# Shaping a minibinder against a bacterial OB-fold protein

The target, a bacterial Zn-ribbon domain-containing OB-fold protein: MIPIRYLYRIEIGPGRARRQATNGRAFGVDYGHVQEGPMTNIPAAAGSAAKLKPLRPGMFNLPAQADMPVRLLGNRCRACGEPFFPKRHYCAACTSGDLEDTGFSETGKIDTFTVVRQQPPGGAIAPPYAIVRVKLDDGPTVQTIATNCDPEKLKIGDRVQLIAHRVMDDEAGATVVSFMAQPVKQG

The starting minibinder, 67 residues long: QTYDFERKEDESTRDFVKRVGRRFGLEMPLSEDLSDDELFEFLRQVLHIVYAGFDPDYEVTIEPLEQ

Modelled complex:
Amino acid sequence: MIPIRYLYRIEIGPGRARRQATNGRAFGVDYGHVQEGPMTNIPAAAGSAAKLKPLRPGMFNLPAQADMPVRLLGNRCRACGEPFFPKRHYCAACTSGDLEDTGFSETGKIDTFTVVRQQPPGGAIAPPYAIVRVKLDDGPTVQTIATNCDPEKLKIGDRVQLIAHRVMDDEAGATVVSFMAQPVKQG
Amino acid sequence: QTYDFERKEDESTRDFVKRVGRRFGLEMPLSEDLSDDELFEFLRQVLHIVYAGFDPDYEVTIEPLEQ
Repeated sequence: MIPIRYLYRIEIGPGRARRQATNGRAFGVDYGHVQEGPMTNIPAAAGSAAKLKPLRPGMFNLPAQADMPVRLLGNRCRACGEPFFPKRHYCAACTSGDLEDTGFSETGKIDTFTVVRQQPPGGAIAPPYAIVRVKLDDGPTVQTIATNCDPEKLKIGDRVQLIAHRVMDDEAGATVVSFMAQPVKQG
Repeated sequence: QTYDFERKEDESTRDFVKRVGRRFGLEMPLSEDLSDDELFEFLRQVLHIVYAGFDPDYEVTIEPLEQ
């Protein structure tokens, strides 16, 4: 007797009733302009003073410059020790309301990843790149893009450091950053 | 867009997630320690990054259709 088959549906698309009515930040998707190669070498004088801002506030400590290490801002249950990112009001493991705000380690290990080698229709980011699942040394597991590396050379178990990496510039010329993982250089 | 997949009787969740990933052009060397929920959540997050980048208003869902 053949057992019951299991069917799964994957849905991908805009989740809210929000049309792209905002003049958007769009990563490679736009009706105006991802123009050419994003990064010219920045003129040292004016460009070195460019203001940073986070893509989403409150997720990590904002450093003075892009590509500097960051700590993710979350909390940890004082009753059972379970870490959370983003912050929670109650521990999901033991239900205690006694959580301590903390910045987690800048470093961790890759426990799973994938390399994106071709852009599907409608995809936002130009290949090749890797998406990594990082178990932080003292914190939770998080997922992000691997940067400043050859994505084809990543392996499970590689040590990585979280940095504030540029994702776009805003209309005022500020550099918008989010956290990404880069391999740890040998010391 | 909507995609439907059948998980086969003798297919572990790990193998299923890898097979679905390959349909999207992804090769996923997965740790042996991931639970079924972690495997599905990783696939969901990967597809979200692939299709939406950092756009928080994009959604990816993965739902069983039966029962």

The site centres on two target strands, Y6 to P14 and D111 to V116, and a neighbouring surface that includes I131, R133 and Q143. The binder's first and third strands flank the Y6 strand, while its second strand and second helix meet the D111 strand.

All structures and effects here come from a computer model and remain untested by experiment. Each round is compared with the baseline, the best design so far. From here on, residues belong to the binder unless marked as the target's.

## The strand edges and nearby loops

Problem: What follows from two conservative substitutions, E27N in the second strand and E38D in the second helix?

Solution: Computed binding stays about level, and the starting design remains the baseline. N27 keeps the hydrogen bond to target T114, which runs through the backbone, and the shorter D38 still forms a salt bridge with target R133.

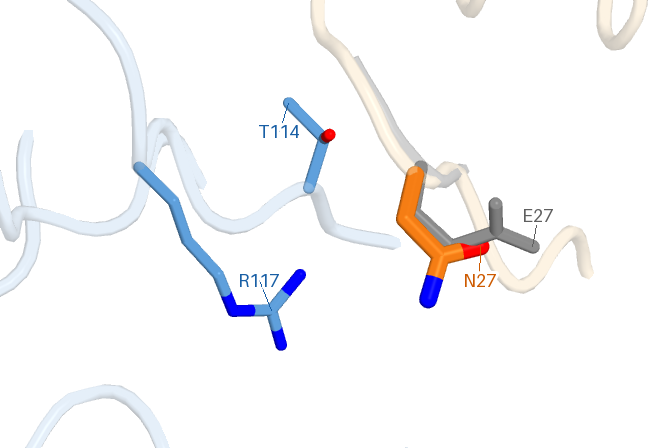
E27N beside target T114 and R117, with the old side chain gray, the new one orange and target residues blue. These views use one predicted model apiece and draw its polar contacts as dashes; a bond that most other predictions lack is treated as absent in the text.

Problem: What does T61S, which removes a methyl group in the third strand, do?

Solution: The prediction hardly moves, so the substitution is dropped. Threonine and serine make the same backbone hydrogen bond with target E11, and the methyl group seems dispensable.

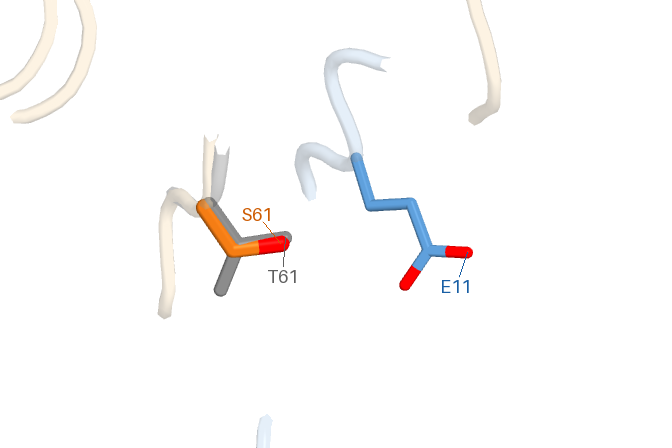
T61S near target E11, with the old binder laid onto the new pose.

Problem: How does the design fare with E38K, plus F54S and D55E in the loop after the second helix?

Solution: It is predicted to bind worse. K38 replaces the salt bridge to target R133 with a close pair of positive charges. F54 lies against hydrophobic target L55, V167 and M180, whereas small, polar S54 only grazes target G122. Position 55 has no steady contact either way. Charge repulsion and lost packing are both plausible causes.

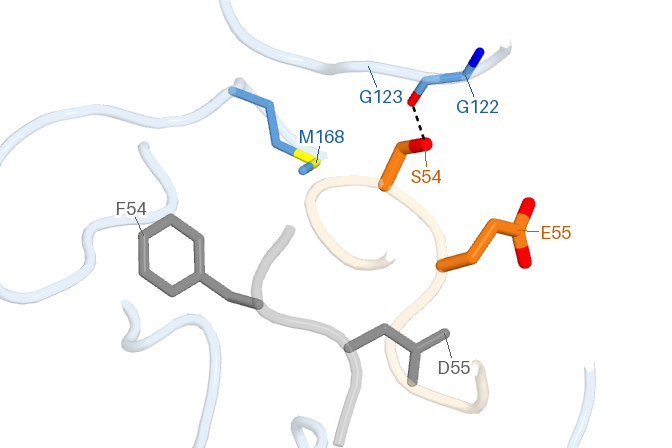
F54S and D55E near target G122, G123 and M168, with the old binder laid onto the new pose.

Problem: What about L26Q in the second strand, with the loop substitutions L34K and D55F?

Solution: Computed binding falls sharply, and the model cannot place the binder reliably. In the baseline, L26 rests on target V116 and L34 on target T112. Polar replacements may spoil that packing, but without a trustworthy structure no single substitution can be blamed.

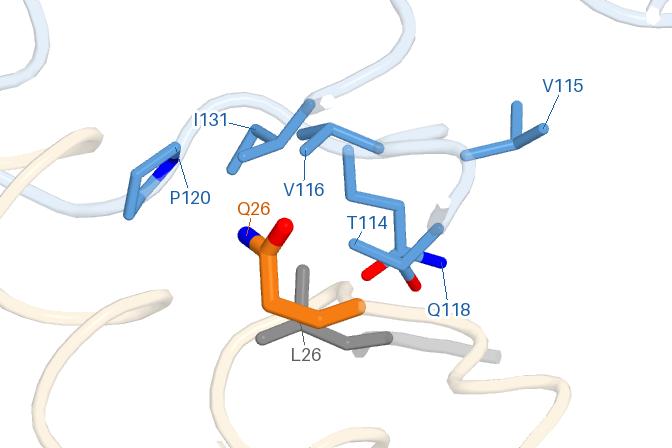
L26Q with target T114, V115, V116, Q118, P120 and I131.

## The second helix and the flanking strands

Problem: What happens when Q45V puts a small hydrophobic side chain in the second helix?

Solution: Computed binding goes up, and this design becomes the baseline. Like glutamine, valine touches target Q143, and it also reaches target A26. Nearby, L34 gains contact with target R133 and F42 with target T114, while L30 leaves target T112. The helix may sit more snugly in this version of the binder.

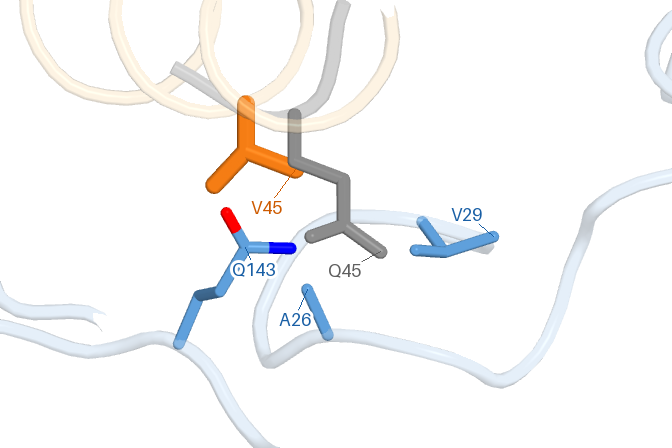
Q45V among target A26, V29 and Q143.

Problem: How do T61K and, just past the third strand, L65Y affect the design?

Solution: Predicted binding is much the same, and neither is kept. Y65 retains leucine's contacts with target L7 and R9 and adds a hydrogen bond to that arginine. K61 keeps its backbone pairing but brings positive charge near target R16. The effects may cancel, or both may be small.

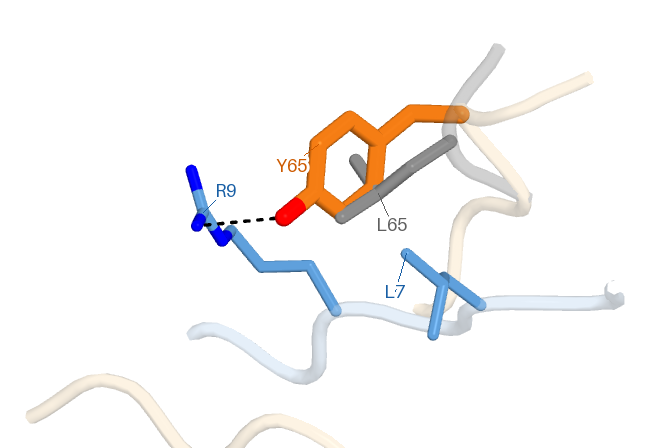
L65Y beside target L7 and R9.

Problem: What comes of F5H, a more polar ring in the first strand?

Solution: The model sees little difference, and F5 stays. Histidine preserves both the backbone bond with target Y8 and the packing against target I10, so either flat ring appears to serve.

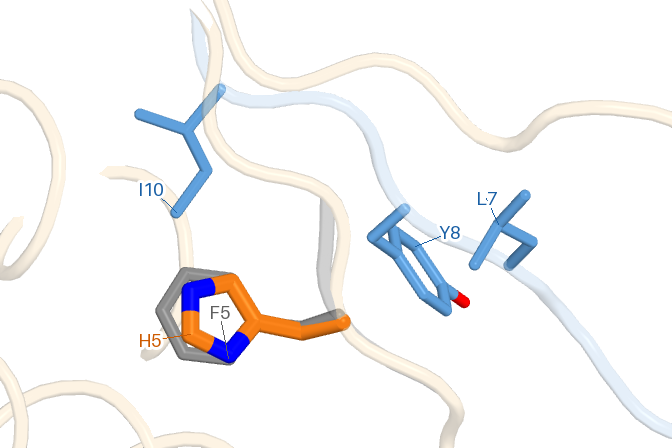
F5H with target L7, Y8 and I10.

Problem: Where do Y3F, E41A and V60I, spread over the first strand, second helix and third strand, take the design?

Solution: Computed binding goes down, and the baseline stands. F3 keeps tyrosine's backbone bond with target I10 and its contact with target I12, which I60 touches just as valine does. A41 loses only glancing contacts with target R25 and Q143. These small differences do not explain the drop.

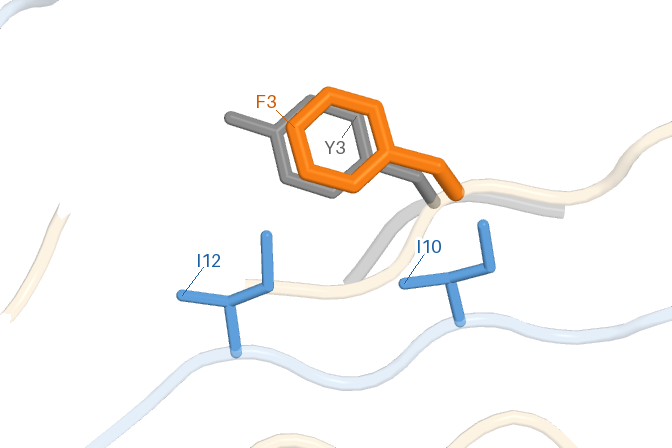
Y3F next to target I10 and I12.

Problem: What if Y3F comes with R7Q in the first strand and P64R in the third?

Solution: This combination is predicted to bind better, and all three substitutions enter the baseline. F3 behaves as before. Q7 gives up arginine's packing on target Y6 and Y8, but rests on target R5 and extends the backbone pairing from target Y6 to R5. R64 covers target Y6 as well as the Y8 that proline touches, and E9 gains a backbone bond with target P3. Longer strand pairing may account for the gain, though no substitution is tested alone.

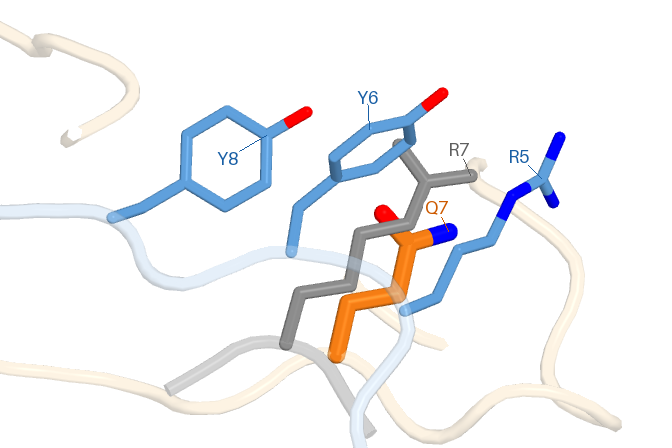
R7Q near target R5, Y6 and Y8.

## Strand pairing and the hydrophobic surface

Problem: What is the effect of P29H in the second strand together with Y58W in the third?

Solution: Computed binding rises by a large margin, and both are carried forward. P29 rests on target F113 and accepts a backbone hydrogen bond from target T112. H29 pairs backbone to backbone with target F113 and packs against both that residue and target I156. Unlike proline, histidine has a backbone NH to donate, which may let the strands close together.

Consistent with that, G25 gains a backbone bond with target R117, while E27 gains one with target V115 and a salt bridge to target R117. Meanwhile, the larger W58 adds target I12 to tyrosine's contacts with target G13 and P14.

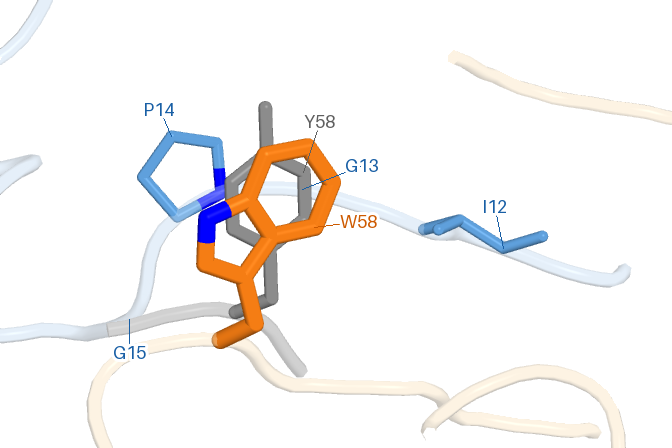
Y58W against target I12, G13, P14 and G15.

Problem: What do T2V and F3W in the first strand, with F40L in the second helix, bring?

Solution: Predicted binding holds steady, so the baseline is unchanged. V2 touches target E11 as well as R9, W3 spreads over target I10 as well as I12, and L40 stays on target Y8. S31 loses its backbone bond with target D111. Extra contact does not automatically improve the prediction.

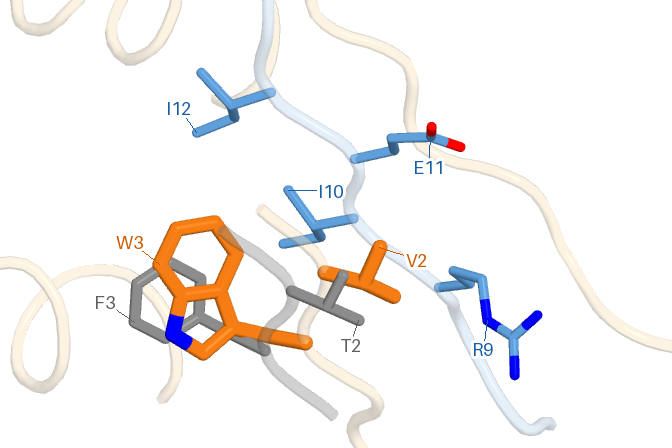
T2V and F3W along target R9, I10, E11 and I12.

Problem: How does the model respond to F16Y and V46L, one in each helix, plus E59R in the third strand?

Solution: The design is predicted to bind far worse. Y16 still meets target Y8, and L46 still meets target T114 and I131. R59 keeps its backbone bond with target G13 but loses glutamate's contact with target G15 and salt bridge to target R16. The bonds from G25 and E27 to target V115 and R117 also vanish. Charge reversal is one suspect, and the bulkier L46 disturbing the second strand is another.

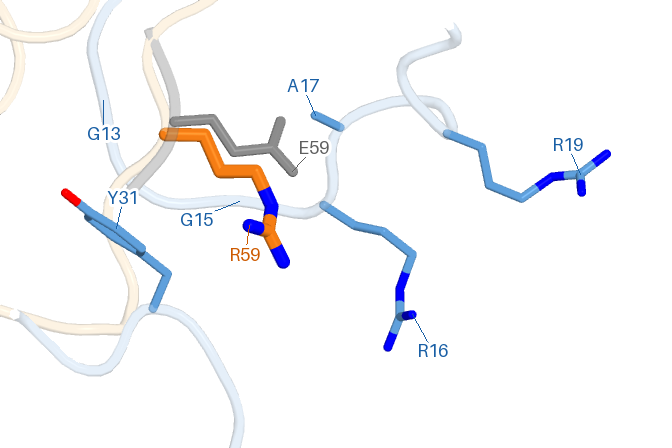
E59R with target G13, G15, R16, A17, R19 and Y31.

Problem: What results from E41S and I49M in the second helix, with I62E in the third strand?

Solution: Computed binding drops, and none is retained. S41 loses a faint contact with target Q143, while M49 keeps target I131 and I145 and adds target T144. E62 puts a charge against target Y8 and I10, where isoleucine offers a nonpolar surface to the latter. The cost of shielding that charge from water is a plausible, though unisolated, cause.

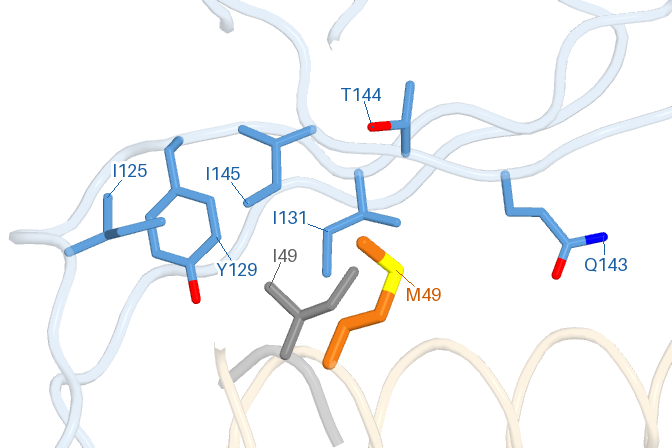
I49M among target I125, Y129, I131, Q143, T144 and I145.

## Along the third strand

Problem: What happens when W58E, T61E and R64M all alter the third strand?

Solution: The design is predicted to bind worse, and the baseline holds. E58 touches only target G13, giving up the ring's packing on target I12 and P14. E61 gains a salt bridge to target R16 but sits near the like charge of target E11, as E63 now does too. M64 preserves contact with target Y6 and Y8. The missing ring and crowded negative charges probably outweigh the new bridge.

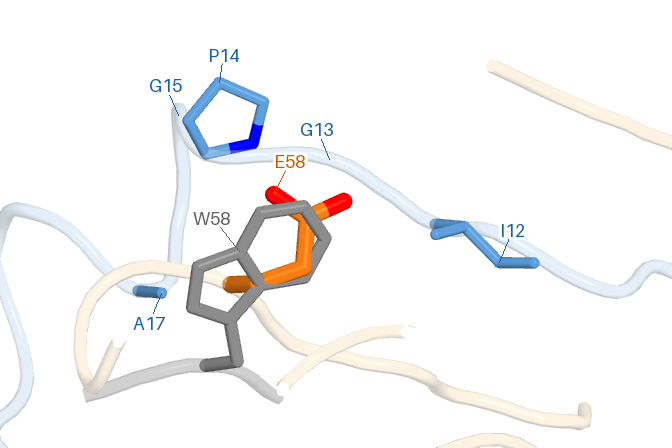
W58E beside target I12, G13, P14, G15 and A17.

Problem: What does shortening an acidic side chain with E63D do?

Solution: Computed binding is essentially unchanged, and E63 stays. Both residues hold target R9 through the backbone, so side-chain length seems to matter little.

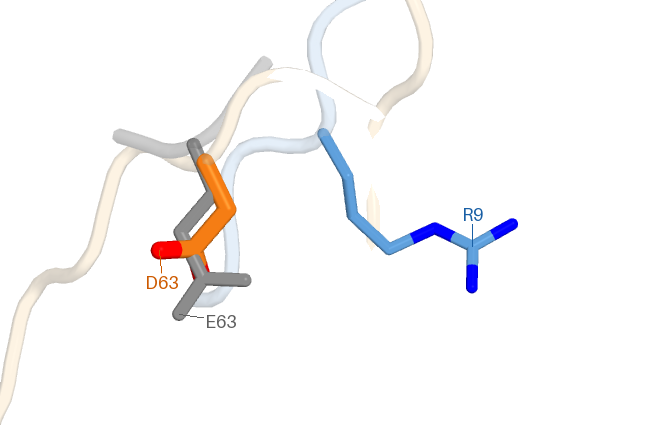
E63D next to target R9.

Problem: What if V45Q and W58Y restore two starting residues?

Solution: The prediction stays about level, and the baseline is kept. Q45 packs against target G28 and Q143 and hydrogen-bonds to the latter, so valine's earlier advantage may depend on context. Y58 now reaches target I12, G13 and P14, just as tryptophan does. This points to P29H as the main source of the earlier large gain, although it is never tested alone.

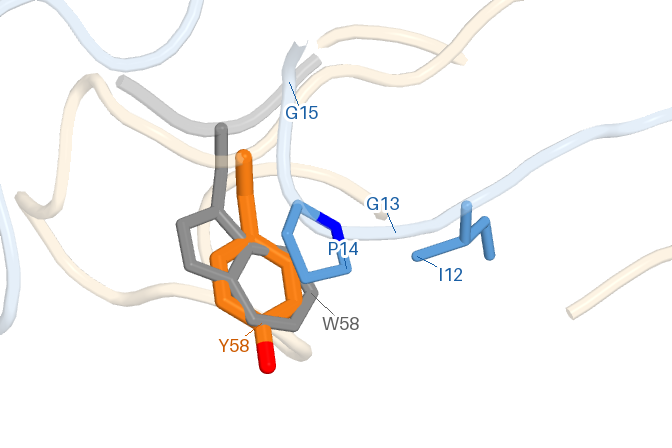
W58Y against target I12, G13, P14 and G15.

## The whole interface

The best design carries Y3F, R7Q, P29H, Q45V, Y58W and P64R. Its modelled interface is confident, and it is predicted to bind far better than the start.

Its sequence: QTFDFEQKEDESTRDFVKRVGRRFGLEMHLSEDLSDDELFEFLRVVLHIVYAGFDPDWEVTIERLEQ

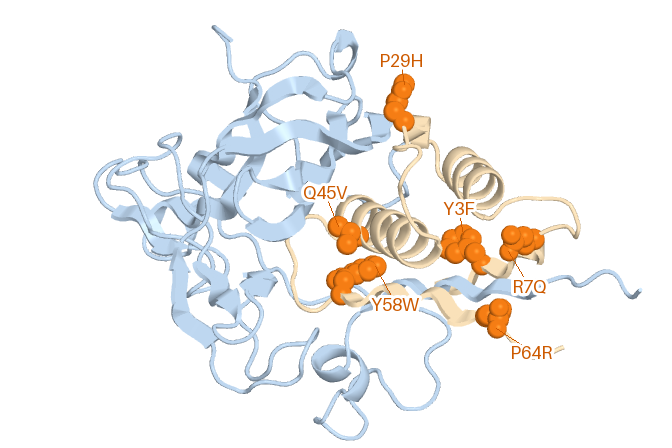
The final complex, with the target pale blue, the binder pale orange and side chains that differ from the start as orange spheres.

The predictions favor extended backbone pairing: the first and third strands along target Y6 to G13, and residues 25 to 31 along target D111 to R117. Histidine at 29 appears to suit this better than proline. Where the backbone does the work, as at 61 and 63, conservative substitutions change little.

They also favor hydrophobic side chains at L26, L34, F42, V46, I49 and I62, with F54 against target L55, V167 and M180. Rings suit positions 3, 5 and 58, with some freedom in which ring. Acidic residues at 38 and 59 complement target R133 and R16.

The changes to avoid, inferred from rounds with combined substitutions, are positive charges facing those arginines, polar replacements at 26, 34, 54 or 62, and loss of the ring at 58.